# Editing an antibody Fv against an aminopeptidase

The target is an aminopeptidase from unclassified Betaproteobacteria.

Target sequence: MLRVDDYPVLRSLLWTGRRREFLPAEEAFKAYERHWRFVSPAQLRSDELALVERLKRRFGKGLLNA

Starting Fv, with heavy (HC) and light (LC) chains each numbered sequentially: VH: QVQLQESGPGLVKPSETLSLTCTVSGGSISSDYYLWGWIRQPPGKGLEWIGSINSEGNTYYNPSLKSRVTISVDTSKNQFSLKMNSMTAADTAVYYCARIEGIHKTGGRYSLLFEFSYWGQGTLVTVSS VL: QSALTQPPSVSGAPGQRVAISCTGSSANGVQFLGFHWYQQLPRTAPKLLIYGNTDRASGVPDRFSGSQSGTSASLVITGLQPEDEADYFCQSLDVLLDALVFGTGTKVTVL

Computed backbone of the complex, before any changes:
Amino acid sequence: MLRVDDYPVLRSLLWTGRRREFLPAEEAFKAYERHWRFVSPAQLRSDELALVERLKRRFGKGLLNA
Amino acid sequence: QVQLQESGPGLVKPSETLSLTCTVSGGSISSDYYLWGWIRQPPGKGLEWIGSINSEGNTYYNPSLKSRVTISVDTSKNQFSLKMNSMTAADTAVYYCARIEGIHKTGGRYSLLFEFSYWGQGTLVTVSS
Amino acid sequence: QSALTQPPSVSGAPGQRVAISCTGSSANGVQFLGFHWYQQLPRTAPKLLIYGNTDRASGVPDRFSGSQSGTSASLVITGLQPEDEADYFCQSLDVLLDALVFGTGTKVTVL
Repeated sequence: MLRVDDYPVLRSLLWTGRRREFLPAEEAFKAYERHWRFVSPAQLRSDELALVERLKRRFGKGLLNA
Repeated sequence: QVQLQESGPGLVKPSETLSLTCTVSGGSISSDYYLWGWIRQPPGKGLEWIGSINSEGNTYYNPSLKSRVTISVDTSKNQFSLKMNSMTAADTAVYYCARIEGIHKTGGRYSLLFEFSYWGQGTLVTVSS
Repeated sequence: QSALTQPPSVSGAPGQRVAISCTGSSANGVQFLGFHWYQQLPRTAPKLLIYGNTDRASGVPDRFSGSQSGTSASLVITGLQPEDEADYFCQSLDVLLDALVFGTGTKVTVL
């Protein structure tokens, strides 16, 4: 489970649906994957980038199919 | 085709509360694929997002206005509403309601992009003694 | 608090190309998730032209095109026509503010 408010990009992607304080890690991976083409990785905070790299290893075999 | 129409008073006294309603026709306000937003434009000036509401009733507000804004939804009437407290002359503007694309499918992918796809015609609200 | 800066005006003769910039901060941690463009004809509501940086809304002619680079975006109008004289606004989601933001607006004049 990930605390949504710790990760600004992830937080911004959850305006639809039910308000969530925590999100399962696989659901977060899918949200990042769907929107990665709109993200500027060079400007992503280092902690959020580290999260994305961790999610890629766990759910994407080191890849993010954006 | 979805259409949006603003309704409410065109004149508000200083310190009073603005109350506007947007009526949605040609589509359902209850869809999880959309948000519903309010935007304003002072005469001769640019656009300012006020806030949005989703189908679950969750609200998202411009940080500069958050303390005095409330947006609500009435699904039985297919309407959403804006209340803005403590109006001043600086709040004189055309107020628009709009549909916001929250989730949509293109080429087999879901994307949350938050563009304003359909706008009402706007209603001028003047704040004057 | 507009984070998106546009030139106040641009102009061109009929048939020419004009470009409108939409410049966001490039500071570390700043993110804008997709850029959208609106045309506002005099005394009318804005109308969506471009969404998701590059996609045209229904009915928008292909002489309107958009692009994005980092925290900045551009709208290009080729084959400029008299009916293109309007105000143009960019818009995005500002991730740090968790807020929707509009650019400062650009008046396009057809000479």

All structures and binding outcomes here are computed predictions rather than measurements.

## LC V95L

With the starting sequence as the baseline, LC V95L lowers predicted affinity. In CDR-L3, Val95 packs against target Pro8 and Val9. Leucine keeps Pro8 but loses Val9, and CDR-L1 contacts with target Ser40 and Gln43 also go, suggesting that its extra bulk shifts the light chain. Valine stays.

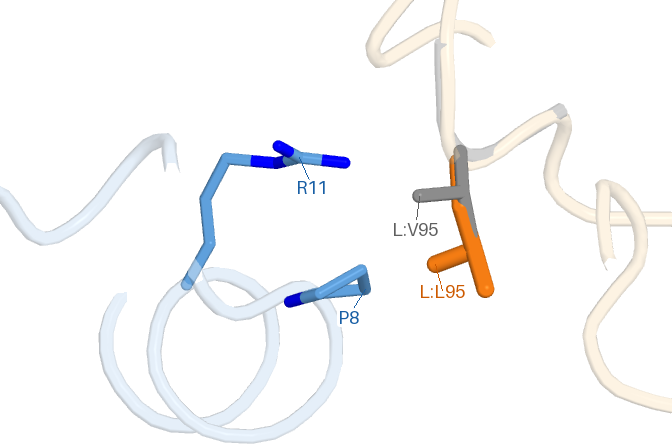
LC V95L near target Pro8 and Arg11 (blue), with the old side chain (gray) overlaid on the pose of the new (orange). Each close-up shows one of several predicted models, with close polar atoms joined by dashes; the text follows the consensus of the predictions, so the two can differ.

## HC Y60L and LC L93T

Relative to the parent sequence, this mutant is predicted to be a far poorer binder. HC Tyr60 (CDR-H2) and LC Leu93 (CDR-L3) both rest against target Trp15. Smaller residues may leave its indole less enclosed, but no reliable pose emerges to confirm this.

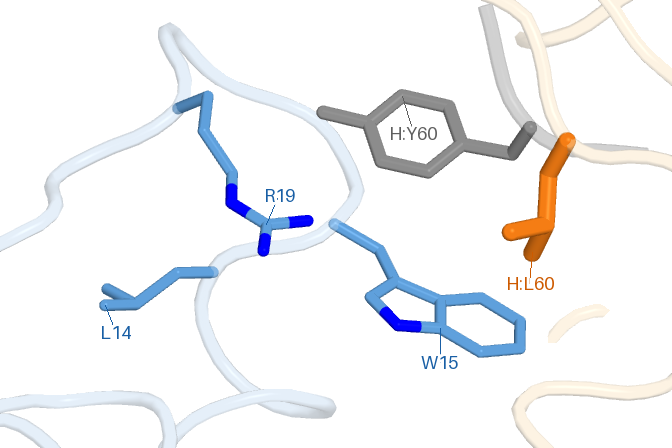
HC Y60L beside target Leu14, Trp15 and Arg19.

## HC L35M/T59Q/Y60M and LC A27N

What these edits do is sharply reduce predicted binding. In the parent sequence, HC Leu35 and Tyr60 contact target Trp15, while HC Thr59 and LC Ala27 bond through their backbones. Flexible methionines may support the indole poorly, though the mutant cannot be placed with confidence.

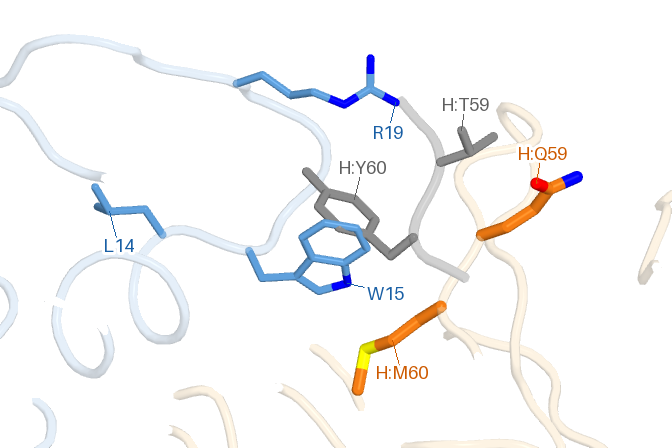
HC T59Q/Y60M with target Leu14, Trp15 and Arg19.

## HC E56Y

The computed verdict on HC E56Y is that it stabilizes binding. In CDR-H2, glutamate touches only target Gly17, whereas tyrosine also reaches Arg18. The ring plausibly offers this target loop a broader packing surface. The mutant becomes the parent sequence.

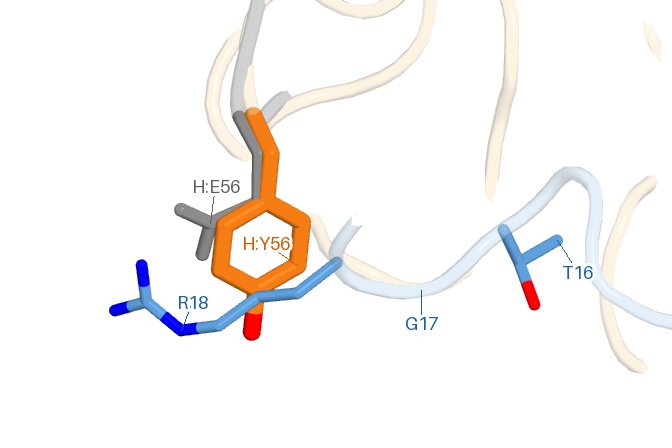
HC E56Y alongside target Thr16, Gly17 and Arg18.

## HC Y110L and LC Q31V

Against the parent sequence, this pair lowers modeled affinity. HC residue 110 (CDR-H3) loses its backbone hydrogen bond to target Arg34. LC Val31 (CDR-L1) contacts target Gln43 and Leu44 but cannot reproduce glutamine's hydrogen bond to the Ser40 backbone. Either loss could matter, and neither edit is kept.

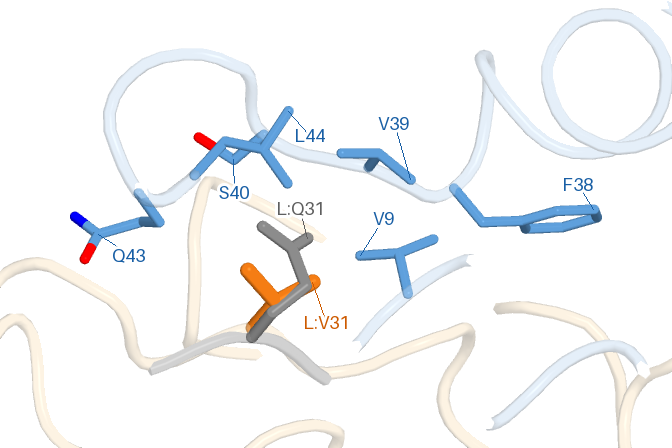
LC Q31V among target Val9, Phe38, Val39, Ser40, Gln43 and Leu44.

## HC N54Y/L113W

These edits are expected to make the Fv a much poorer binder than the parent sequence. HC Asn54 hydrogen-bonds to the backbone of target Trp15 and Gly17, and HC Leu113 lies against target Phe38. Large aromatics may crowd either site, but the mutant's pose is too uncertain to tell.

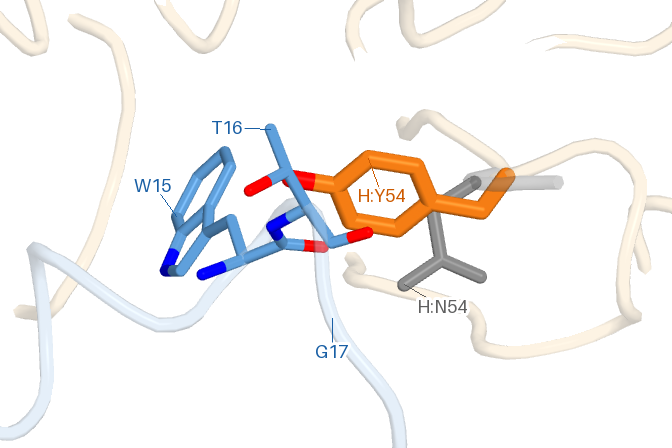
HC N54Y, superimposed on the earlier pose, with target Trp15, Thr16 and Gly17.

## HC N58V/S111T and LC V95Q/D98N

The effect of these edits is to boost predicted binding. HC Val58 trades a hydrogen bond to target Gly17 for packing against Arg18 and Arg19, while HC Thr111 gives up serine's bonds to target Arg34 and Arg37.

In CDR-L3, Gln95 gains a hydrogen bond to target Ser12. LC Asn98 loses aspartate's bond to that serine and its salt bridge with target Arg11, but still bonds to Trp15. The new contacts may outweigh the losses, although no single edit can be credited. All four enter the parent sequence.

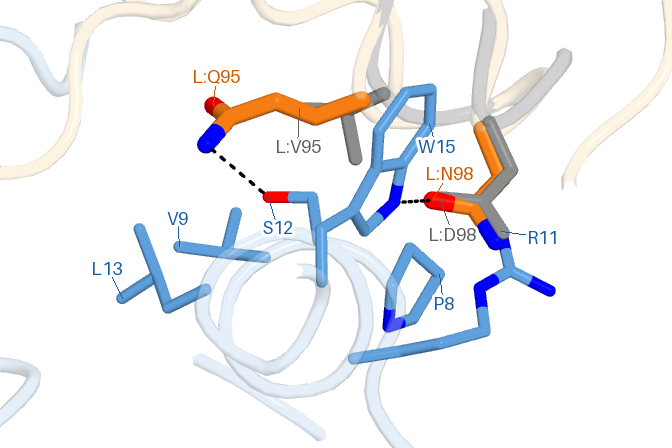
LC V95Q/D98N with target Pro8, Val9, Arg11, Ser12, Leu13 and Trp15.

## HC S52Y/L112N

This mutant is predicted to be strongly destabilizing for binding. HC Ser52 sits at the edge of target Trp15, and HC Leu112 packs against target Leu13 and His35. Tyrosine may not fit beside the indole, but without a dependable pose the cause remains open.

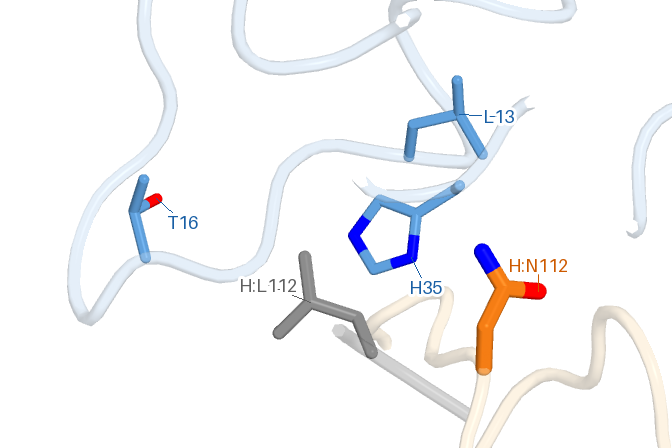
HC L112N near target Leu13, Thr16 and His35.

## HC Y110K/L112N

With the parent sequence as the baseline, these CDR-H3 edits raise predicted affinity. HC Lys110 keeps the backbone bond to target Arg34. HC Asn112 loses leucine's contact with target Leu13, but its amide adds a hydrogen bond to His35. Since asparagine is accommodated here, S52Y is the likelier cause of the previous loss. HC Y110K/L112N is carried forward.

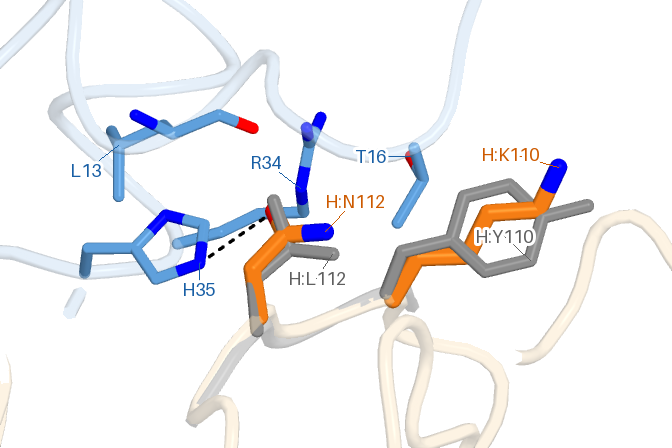
HC Y110K/L112N with target Leu13, Thr16, Arg34 and His35.

## LC G34R/L96F

What this pair does is greatly reduce modeled binding. LC Arg34 packs against target Phe38, which glycine hardly reaches, and HC Leu113 loses its own contact there, suggesting competition for space. LC Phe96 merely retains leucine's backbone bond to target Arg11.

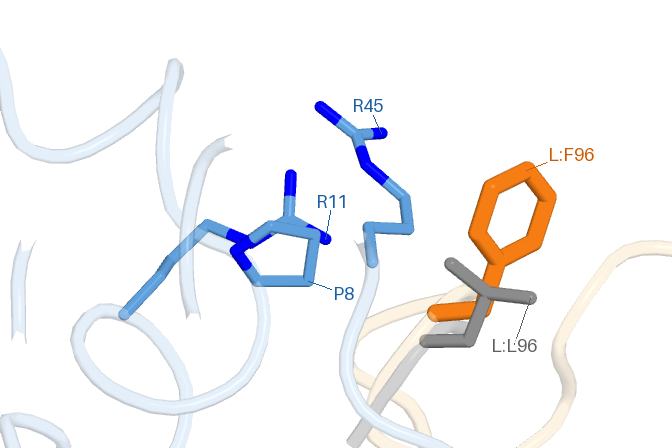
LC L96F near target Pro8, Arg11 and Arg45.

## HC Y60V

The prediction for HC Y60V is a strong destabilization of binding. Valine still touches target Trp15, but probably covers it less fully than tyrosine's ring. This fits the earlier leucine and methionine mutants, although those carry other edits. Tyrosine stays.

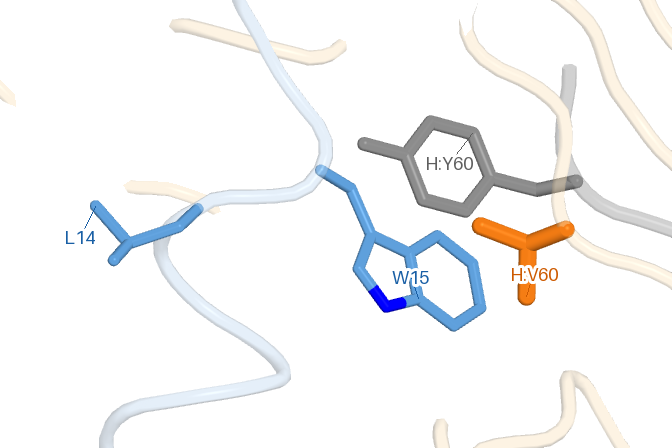
HC Y60V beside target Leu14 and Trp15.

## HC D32G/K110Y/N112L and LC N98D

Compared with the parent sequence, these edits lower predicted affinity steeply. LC Asp98 restores the salt bridge with target Arg11, while HC Leu112 regains target Leu13 but forfeits the side-chain bond to His35. HC Tyr110 packs against target Arg34 without the backbone bond, and HC Gly32 drops a faint contact with target Thr16. The salt bridge apparently cannot compensate for the rest.

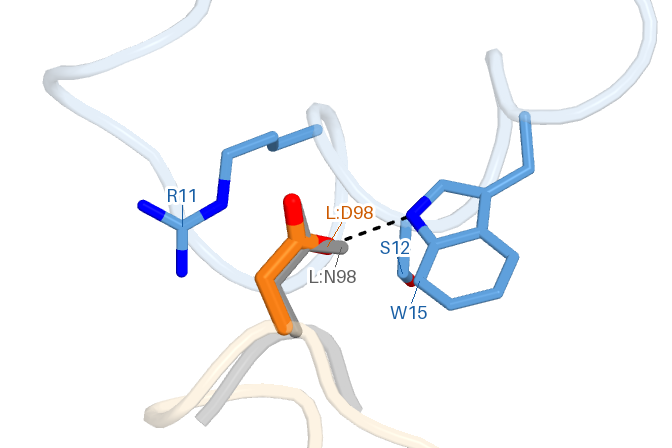
LC N98D with target Arg11, Ser12 and Trp15.

## LC L93V/A99Y

Relative to the parent sequence, this CDR-L3 mutant is modeled as a far poorer binder. LC Val93 keeps target Trp15 but loses Ser12, and LC Tyr99, like alanine, only grazes Trp15. HC Trp49 also loses the indole, so disturbed packing may outweigh the contacts gained elsewhere.

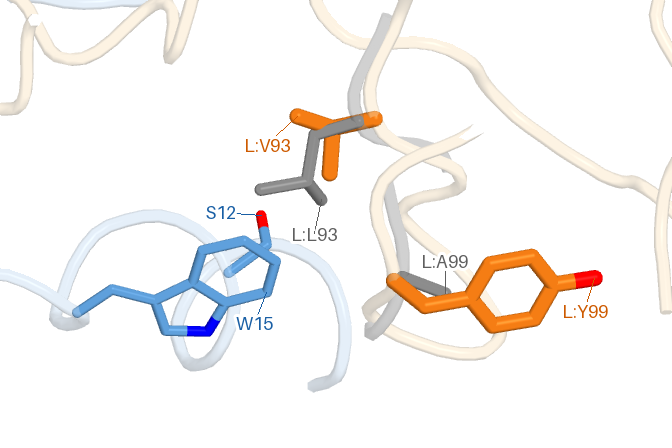
LC L93V/A99Y near target Ser12 and Trp15.

## LC L100V

This single edit greatly reduces predicted binding. Both residues contact target Trp15 from CDR-L3, so the contacts alone do not explain the result. The shorter valine may fill the space less snugly.

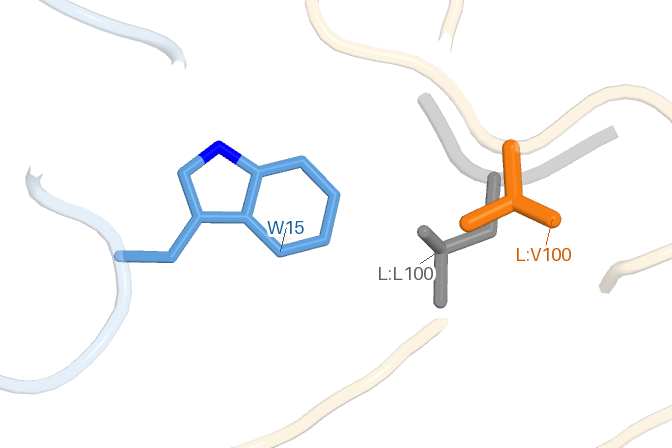
LC L100V beside target Trp15.

## HC L35Y/Y56W and LC F32L/L97R

The computed verdict is strongly destabilizing for binding. The HC edits enlarge residues already packed against target Trp15, Gly17 and Arg18, while the LC edits alter marginal contacts with target Phe38 and Arg11. Crowding or repulsion between arginines is possible, but the model gives no trustworthy pose.

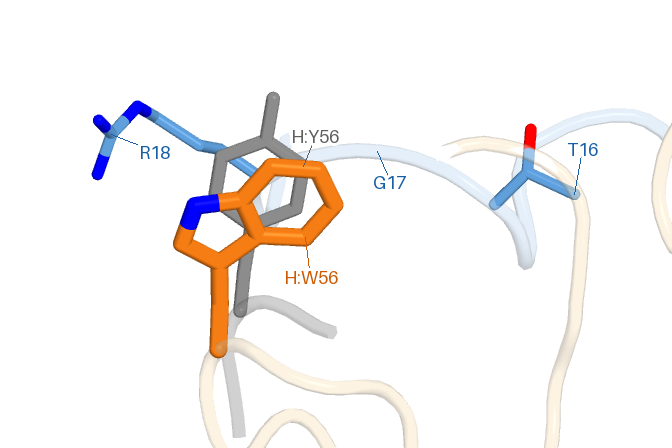
HC Y56W, superimposed on the earlier pose, with target Thr16, Gly17 and Arg18.

## HC G102R and LC S26Q

Against the parent sequence, this pair lowers expected affinity sharply. In CDR-H3, Arg102 turns a slight contact with target Thr16 into packing and a hydrogen bond, apparently displacing HC Ile103. HC Asn112 loses its side-chain bond to target His35, and LC residue 26 its backbone bond to target Gln43.

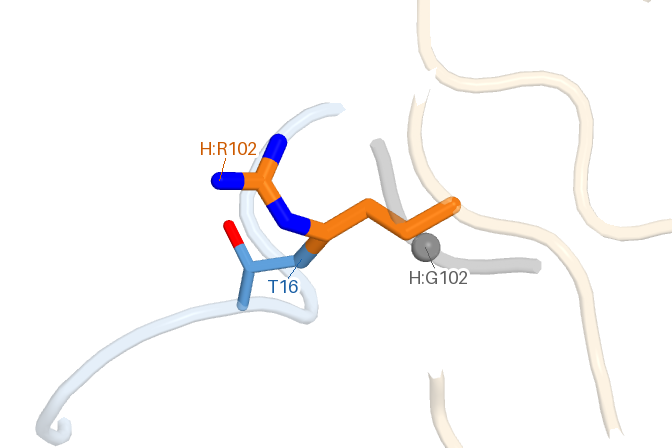
HC G102R beside target Thr16.

## HC Y56E/V58N/K110Y and LC Q95V

These reversions give a binder predicted to be roughly equivalent to the parent sequence, which is retained. HC Glu56 now reaches target Arg18 as tyrosine does, HC Asn58 bonds to target Gly17 again, and HC Tyr110 keeps the backbone bond. LC Val95 exchanges the hydrogen bond to target Ser12 for packing against Pro8. Either these positions are tolerant in this background or their effects cancel.

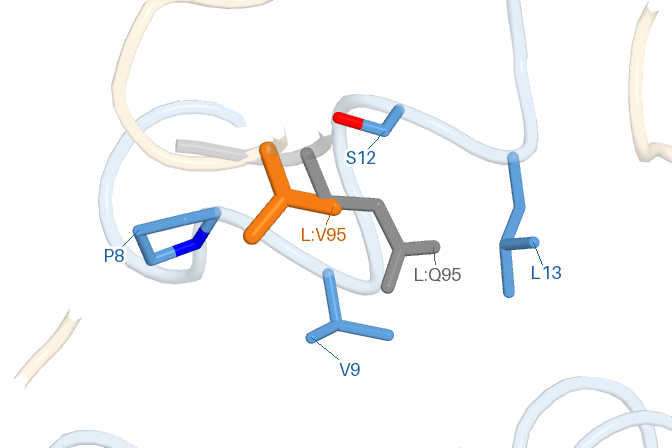
LC Q95V with target Pro8, Val9, Ser12 and Leu13.

## HC E56Y/N58V/Y110K/S111T/L112N and LC V95Q/D98N

The best design carries these seven edits. It has a confidently modeled interface and is predicted to bind far better than the starting Fv.

Final sequence: VH: QVQLQESGPGLVKPSETLSLTCTVSGGSISSDYYLWGWIRQPPGKGLEWIGSINSYGVTYYNPSLKSRVTISVDTSKNQFSLKMNSMTAADTAVYYCARIEGIHKTGGRKTNLFEFSYWGQGTLVTVSS VL: QSALTQPPSVSGAPGQRVAISCTGSSANGVQFLGFHWYQQLPRTAPKLLIYGNTDRASGVPDRFSGSQSGTSASLVITGLQPEDEADYFCQSLDQLLNALVFGTGTKVTVL

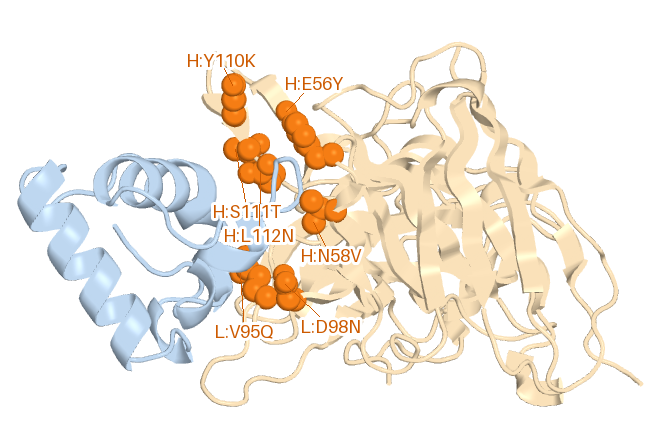
The final complex, with the target pale blue, the binder pale orange and the changed side chains as orange spheres.

## What the target asks of a binder

The predictions favor, above all, a close fit around target Trp15, supplied by HC Leu35, Trp49, Tyr60 and Phe114 and LC Leu93 and Leu100. Single edits support tyrosine at HC 60 and leucine at LC 100 most directly.

Around this hydrophobic core, they favor neutral amides that make hydrogen bonds: HC Asn54 to the target's Trp15 and Gly17 backbone, HC Asn112 to His35, LC Gln31 to the Ser40 backbone and LC Asn98 to Trp15. That evidence comes from combined edits. HC 56, 58 and 110 and LC 95 accept their starting or final residues as a group, although tyrosine at HC 56 helps in the starting background.

The predictions disfavor shrinking the residues around target Trp15 and placing leucine at LC 95. Less certainly, they disfavor bulky replacements for HC Ser52, Asn54 and Gly102 or LC Gly34, where a new contact may cost an existing one.